A minibinder against a nuclear transport factor 2 family protein from Stenotrophomonas

Target sequence: MLSDGCAAFVAAHACGEAKQDAALAMIKAALPVITSIDWQRVPSRLEVPGVGLERLAQELSAIADAVGLPGEAVLTIVQVDGAVPSLGSRLQDWLVHAEELDFVDTLFLSMEDRVLIHWDFYKSLYAVRF

Starting binder, 90 residues: GISDEQLERLASILEEMIKNSEDERLIYIYKSFYEAVIAKDTASVRRFLRLAKFMLDSADISEEKLEFVKKEINNLDKYEELMEIYEEIQ

Folding the sequences together gives this model.
Amino acid sequence: MLSDGCAAFVAAHACGEAKQDAALAMIKAALPVITSIDWQRVPSRLEVPGVGLERLAQELSAIADAVGLPGEAVLTIVQVDGAVPSLGSRLQDWLVHAEELDFVDTLFLSMEDRVLIHWDFYKSLYAVRF
Amino acid sequence: GISDEQLERLASILEEMIKNSEDERLIYIYKSFYEAVIAKDTASVRRFLRLAKFMLDSADISEEKLEFVKKEINNLDKYEELMEIYEEIQ
Repeated sequence: MLSDGCAAFVAAHACGEAKQDAALAMIKAALPVITSIDWQRVPSRLEVPGVGLERLAQELSAIADAVGLPGEAVLTIVQVDGAVPSLGSRLQDWLVHAEELDFVDTLFLSMEDRVLIHWDFYKSLYAVRF
Repeated sequence: GISDEQLERLASILEEMIKNSEDERLIYIYKSFYEAVIAKDTASVRRFLRLAKFMLDSADISEEKLEFVKKEINNLDKYEELMEIYEEIQ
């Protein structure tokens, strides 16, 4: 159950199914996907293992910078888990609520910059410019 | 909406999927889906069904399909049952 603050954030930033479908289609077209991205087959990937919640803000900001994601980019944030809808927000705005939005997989996509960041089920952080 | 009968069918299907799966990540997703069904959270149920469709469609066209099929061989018929309910709900 989400706190009132996180629930309000989700409601305000929920994007429609069409935008979610576009995001997933873009990822599937560019990367080796089954039920998850097969990062071992992405040689240009950036990778940081062991990124739990306490390290997430630091490591997510660092990998975003390293992969060339502009700081003010509005991302399509896809949960690979049905508990919440996909969201449209900046990375720093999402991070305020990361503790409650820690689901199976979170995909942070900039369609415009062609950058994907993935915080996976095993708490590895991956990024690629594609 | 989603009827109580449809929710009961989903719950039964998911109990079997959780039991049959060998993939820790998918088991976690199936359990989250099951919780949404029990709570009658129809918005979440629809999102989970959409995710299931995406996973099934993604496995269909790649060499990675073999790895999904191997891990989820005992759940392939359950995915078809999920898709039947998904079509009813449309």

The site combines a target helix, bearing acidic Glu17 and Asp21 followed by Leu24 and Lys28, with several loops. Binder helix 3 lies against this helix and the target loop from Val80 to Pro85. Binder helix 2 covers target Val104, Asp105 and Phe121, and binder helices 2, 3 and 4 all meet the target loop from Val33 to Thr35. All structures and effects described here are computed, not measured. Each variant is made from the best design so far, the incumbent, and compared with it; replacements are always in the binder.

1. Ser32 to Asn, in helix 2, leaves predicted affinity about the same. Serine only grazes target Asp81, whereas the longer asparagine rests against it and forms a hydrogen bond. The bond may do little more than repay the cost of taking both polar groups out of water. Ser32 is retained.

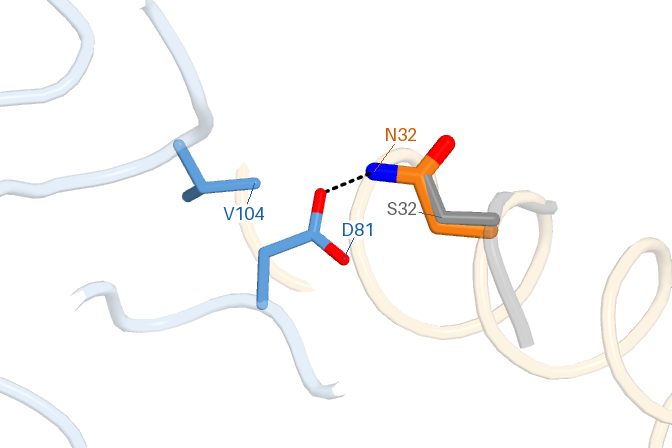
Ser32 to Asn beside target Asp81 and Val104, with the old side chain in gray, the new one in orange and target residues in blue. The close-ups each come from a single predicted structure, whose polar contacts are dashed; the discussion ignores those that don't recur across predictions.

2. Val69 to Phe, in helix 4, is expected to enhance affinity. Neither side chain keeps contact with the target, but elsewhere binder Ser44 gains a hydrogen bond to the backbone of target Gly82, and binder Ser58 settles against target Val33. The larger ring may act indirectly, by adjusting how the binder's helices fit together. This variant becomes the incumbent.

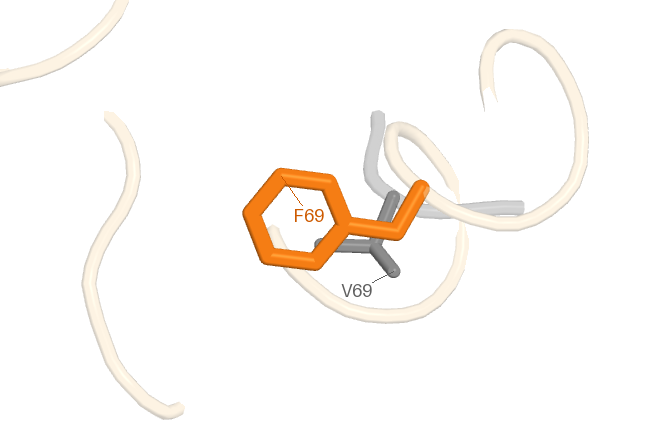
Val69 to Phe, with no target residue near enough to be drawn.

3. Asp57 to Ile, in helix 3, is computed to be strongly unfavorable. In the incumbent, the backbone of Asp57 hydrogen-bonds to target Lys28; the variant cannot be placed reliably on the target. Isoleucine has the same backbone groups, so that bond alone does not explain the result. Removing a negative charge near the lysine may contribute. Asp57 stays.

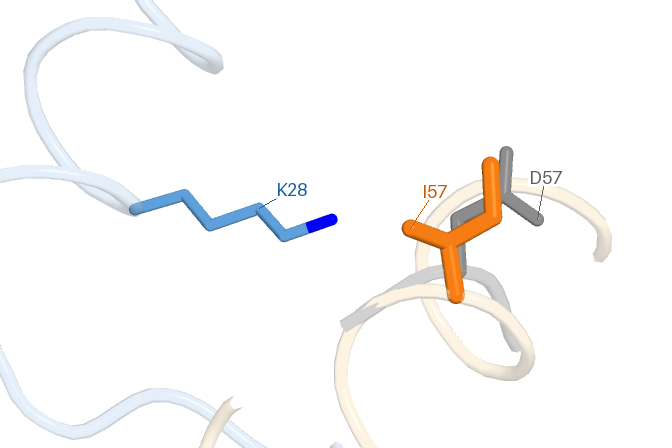
Asp57 to Ile, laid onto the incumbent's pose beside target Lys28.

4. Ile29 to Phe, in helix 2, brings a large predicted loss. Isoleucine sits against target Val104, while phenylalanine merely brushes Val104 and Val80. A larger hydrophobic group thus gives poorer packing, probably because a flat, rigid ring does not fit the space that the branched chain occupies. The incumbent is unchanged.

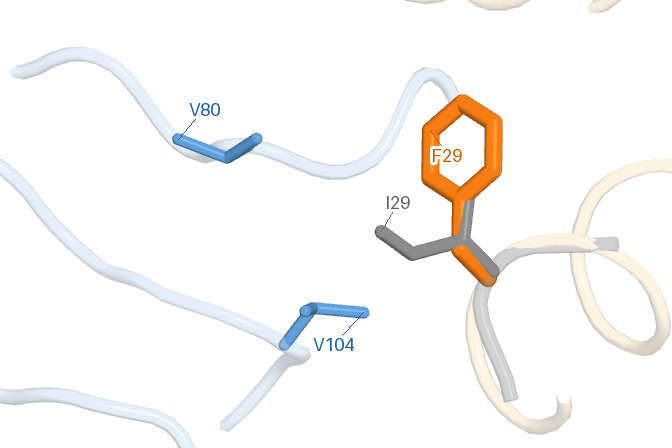
Ile29 to Phe, with target Val80 and Val104.

5. Phe54 to Tyr, in helix 3, is expected to reduce affinity sharply. Phenylalanine lies on a patch formed by target Leu24, Lys28 and Val33, and with tyrosine no dependable model of the complex emerges. The only addition is a hydroxyl group, which may lack room or a hydrogen-bonding partner on this largely nonpolar surface. Phe54 is kept.

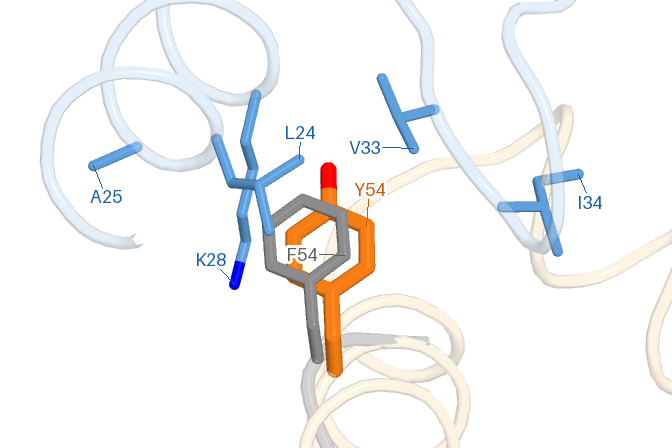
Phe54 to Tyr, superimposed on the incumbent's pose among target Leu24, Ala25, Lys28, Val33 and Ile34.

6. Arg50 to Tyr, in helix 3, is computed to be highly unfavorable. Arginine lies along target Glu17 and forms salt bridges with Glu17 and Asp21, a helical turn apart. The variant's binding mode is uncertain, but a neutral ring cannot supply this charge pairing, which is the likely cause. The replacement is dropped.

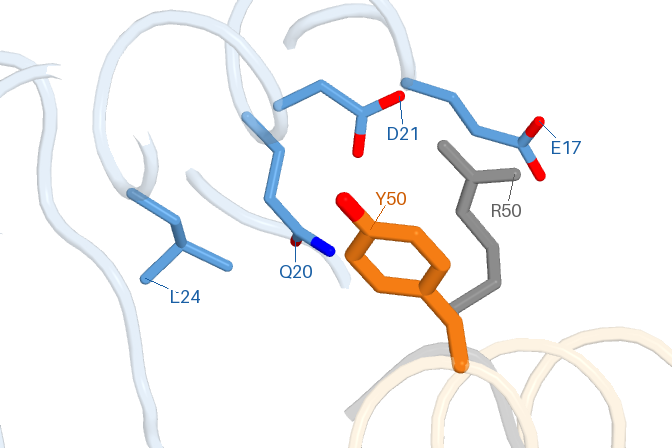
Arg50 to Tyr, laid onto the incumbent's pose with target Glu17, Gln20, Asp21 and Leu24.

7. Phe48 to Ser together with Leu51 to Ile, both in helix 3, gives a large predicted loss. In the incumbent, Phe48 covers target Asp81 and Gly82, and Leu51 also leans on Asp81. The variant finds no well-defined position. Removing a ring while moving its neighbor's branch point toward the backbone may leave this target loop poorly supported, although the two effects cannot be separated here. The pair is set aside.

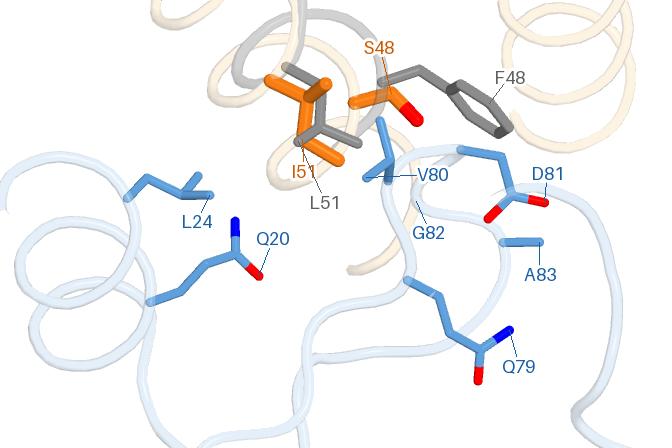
Leu51 to Ile and Phe48 to Ser, with target Gln20, Leu24 and Gln79 through Ala83.

8. Phe54 to Asp is expected to reduce affinity greatly. The ring that spans target Leu24, Lys28 and Val33 gives way to a short carboxylate, and the complex is no longer modelled with confidence. Any attraction to Lys28 apparently fails to make up for the lost nonpolar surface and the cost of burying a charge. The incumbent stands.

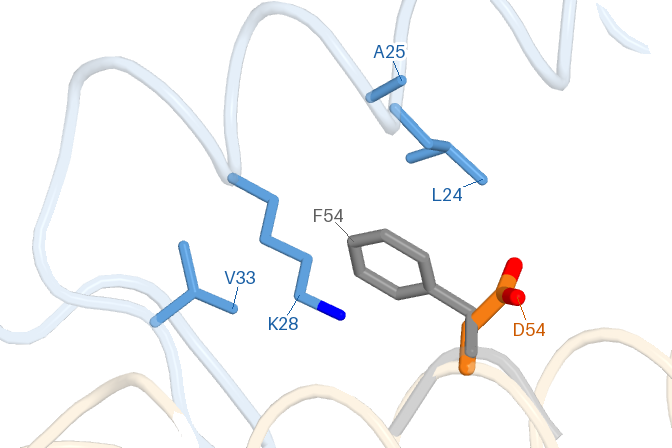
Phe54 to Asp, placed on the incumbent's pose near target Leu24, Ala25, Lys28 and Val33.

9. Phe48 to Ser together with Ile61 to Glu, both in helix 3, gives a large predicted gain. Ser48 gives up the ring's packing against target Asp81 and Gly82 and only skims Gly82. Ile61 has no lasting target contact, whereas Glu61 forms a salt bridge with target Lys28. Binder Arg25 also gains a hydrogen bond to target Thr35, while target Ile34 acquires a backbone-to-backbone hydrogen bond with binder Ala59 and packing from binder Ser62. Binder Asp57 loses its bond to Lys28, and binder Phe68 leaves Ile34. The salt bridge is a plausible source of the gain, but neither replacement is tested alone. Since Ser48 is tolerated here, suspicion in variant 7 falls on Ile51, unless Glu61 masks a cost of the serine. Both replacements are carried forward.

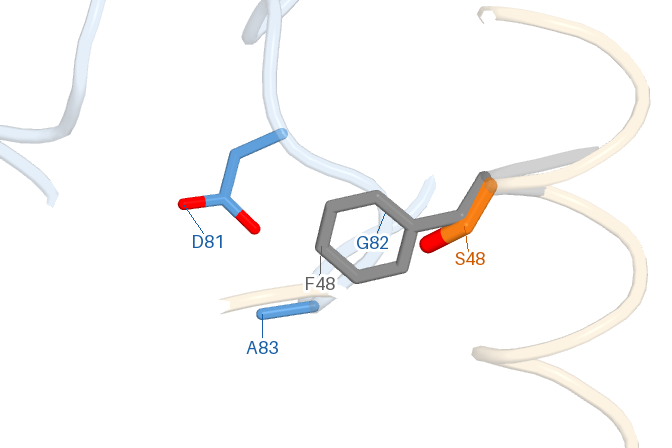
Phe48 to Ser, with target Asp81, Gly82 and Ala83.

10. Asp60 to Gln, in helix 3, is computed to be favorable. Neither residue steadily engages the target, and the changes lie elsewhere. Binder Leu26, Ser58 and Glu61 gain packing against target Thr35, Ile34 and Lys28, respectively. Binder Ala59 and Ser62 lose their contacts with Ile34, and binder Glu63 loses a salt bridge to target Arg41. Glutamine suits a helix better than aspartate and may reseat this segment, though the contacts give no clear explanation. Gln60 joins the incumbent.

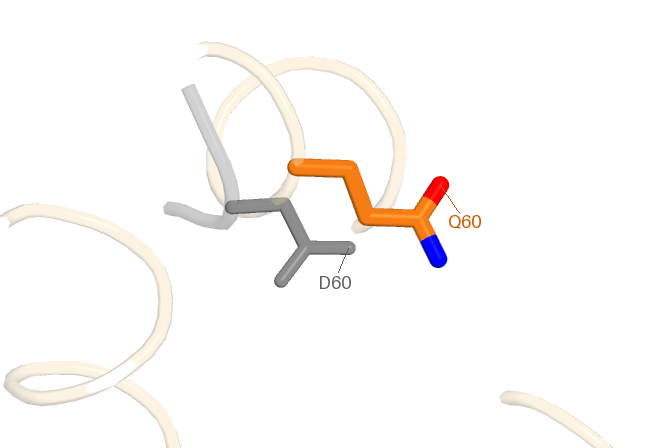
Asp60 to Gln, with no target residue close enough to appear.

11. Arg47 to Glu together with Ser58 to Asp, both in helix 3, is expected to reduce affinity severely. Arg47 hydrogen-bonds to the backbone of target Gly82, Ala83 and Val84 and lies against Gly82, Val84 and Pro85; Ser58 touches target Ile34. No reliable arrangement is found for the variant. Glutamate cannot donate hydrogen bonds to backbone carbonyls, and aspartate would bring charge to a hydrophobic side chain, so either could be responsible. Neither is kept.

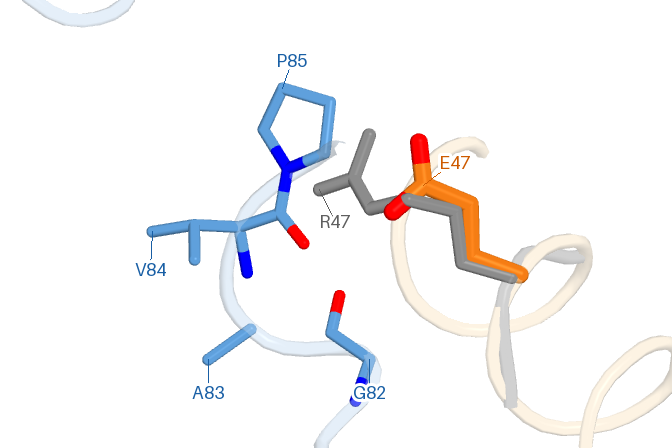
Arg47 to Glu, laid onto the incumbent's pose beside target Gly82, Ala83, Val84 and Pro85.

12. Lys65 to Tyr, in helix 4, results in a predicted loss. Lysine runs along target Ile34 and hydrogen-bonds to the backbone of target Val33, while tyrosine makes no persistent contact. Binder Ala59 regains its backbone bond to Ile34, and binder Glu64 and Phe68 meet target Ile34 and Thr35, respectively, but binder Ser58, Glu61 and Ile73 lose packing. The ring seems unable to reproduce the reach of a flexible chain tipped with an amine. Lys65 remains.

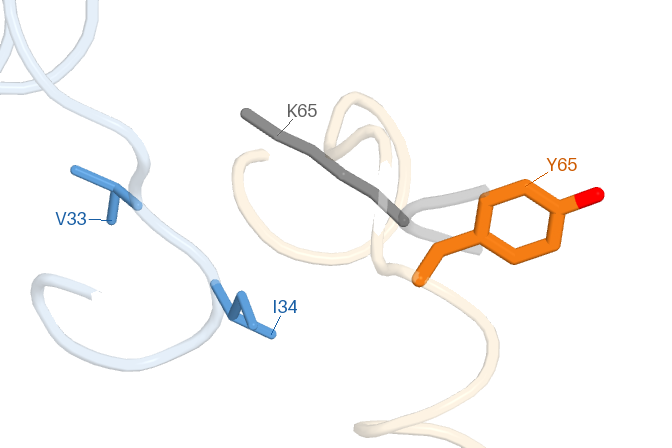
Lys65 to Tyr, with target Val33 and Ile34.

13. Ser32 to Tyr in helix 2, combined with Arg47 to Tyr in helix 3, is computed to be very unfavorable. In the incumbent, Ser32 now hydrogen-bonds to target Asp81, and Arg47 grips the backbone of the same loop. The variant's placement is unresolved. Crowding at position 32 and loss of the arginine's bonds are both plausible causes. The parallel with variant 11 points toward Arg47 without isolating it. Both replacements are discarded.

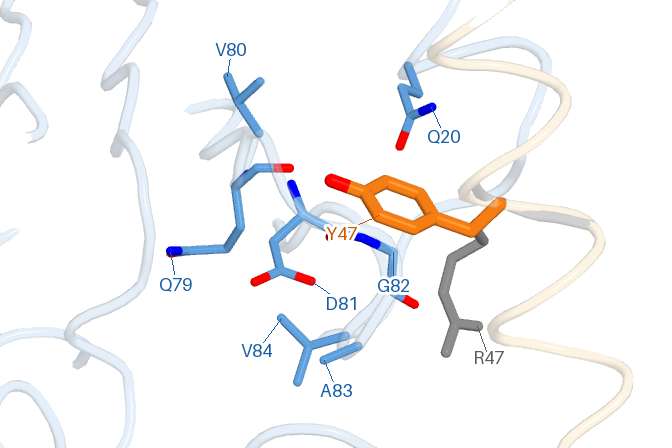
Arg47 to Tyr, superimposed on the incumbent's pose with target Gln20 and Gln79 through Val84.

14. Phe54 to Leu is expected to reduce affinity. Leucine still meets target Leu24 but no longer reaches target Lys28 or Val33, and binder Glu61 also loses its packing against Lys28. Nonpolar character seems sufficient to preserve a defined complex, while the smaller side chain covers only part of the patch. The incumbent is retained.

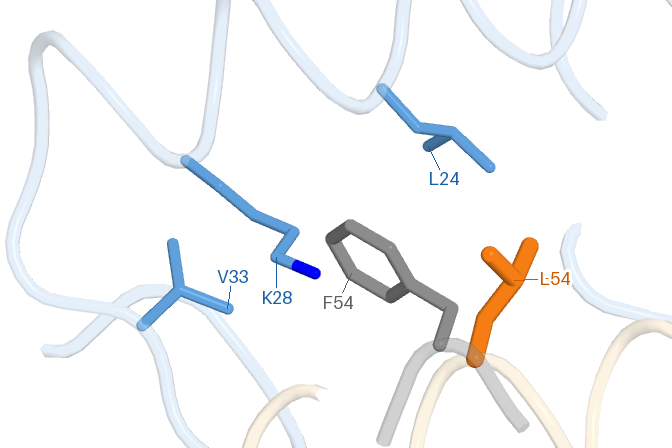
Phe54 to Leu, with target Leu24, Lys28 and Val33.

15. Phe54 to Met is computed to be unfavorable. Like leucine, methionine keeps only the contact with target Leu24, and the packing of binder Glu61 against target Lys28 is again lost. A longer, flexible chain thus appears to be no substitute for the broad face of the ring. Phe54 stays.

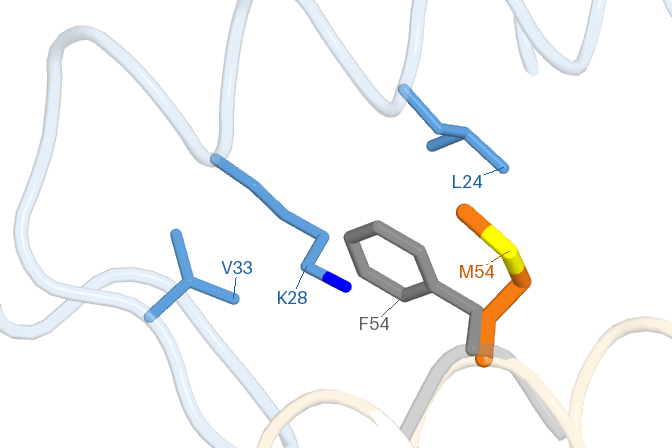
Phe54 to Met, beside target Leu24, Lys28 and Val33.

16. Lys65 to Ile leads to a large predicted loss. The lysine's contacts with target Val33 and Ile34 have no counterpart to inspect, because the variant cannot be docked with confidence. Isoleucine lacks a side-chain donor for the Val33 backbone, and tyrosine also fails to make that bond, which suggests that it matters. The contacts do not show why isoleucine fares worse. The replacement is not adopted.

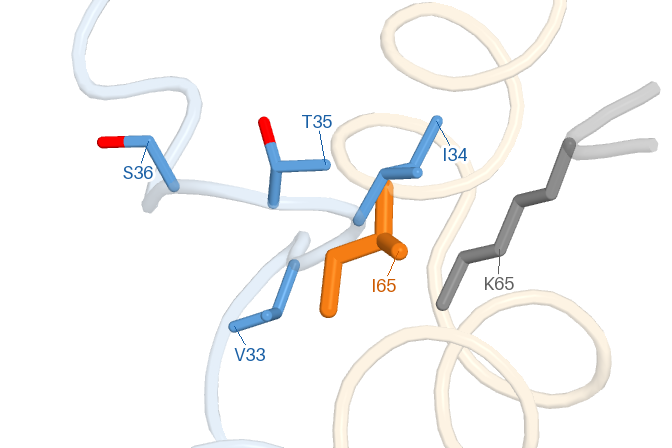
Lys65 to Ile, laid onto the incumbent's pose with target Val33, Ile34, Thr35 and Ser36.

The best design of the series is variant 10, which differs from the start by Phe48 to Ser, Asp60 to Gln, Ile61 to Glu and Val69 to Phe. It is computed to be far more favorable than the starting binder, and its interface is modelled with confidence.

Final sequence: GISDEQLERLASILEEMIKNSEDERLIYIYKSFYEAVIAKDTASVRRSLRLAKFMLDSAQESEEKLEFFKKEINNLDKYEELMEIYEEIQ

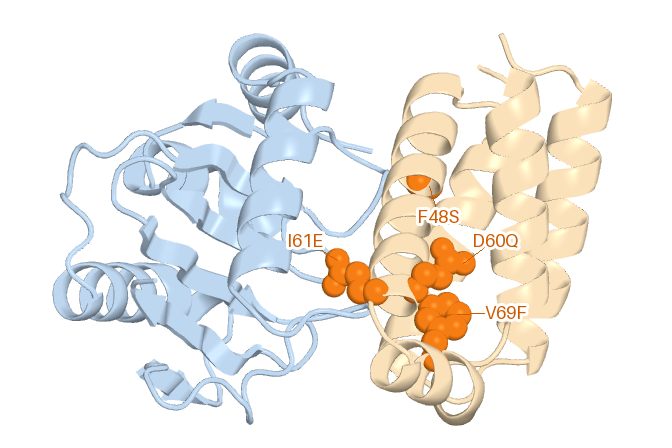
The whole final complex, with the target in pale blue, the binder in pale orange and the side chains that differ from the start as orange spheres.

Along the target helix, the predictions favor a nonpolar ring flanked by complementary charges. Binder position 54 is best served by phenylalanine, spanning target Leu24, Lys28 and Val33; leucine and methionine are poorer, and tyrosine and aspartate much poorer. On one side, binder Arg50 pairs with target Glu17 and Asp21. On the other, binder Glu61 pairs with target Lys28, and aspartate is preferred to isoleucine at binder position 57.

At the target loops, the predictions favor long hydrogen-bond donors that reach the backbone: binder Lys65 for target Val33, and binder Arg47 for target Gly82 to Val84. They also favor well-fitted aliphatic groups, with binder Ile29 on target Val104 and probably binder Leu51 on target Val80 and Asp81. The evidence for binder Arg47, Leu51 and Glu61 comes only from paired replacements. Binder Arg25 and Tyr28 cover target Val104 and Phe121 in the model, but no alternatives are tested. A ring at binder position 48 appears dispensable when Glu61 is present, and binder Gln60 and Phe69 are favored without steady target contact. The changes to avoid, on these predictions, are adding polarity or losing ring surface at position 54, putting a ring at position 29, and trading the long basic side chains at 47, 50 and 65 for groups that cannot make their polar contacts.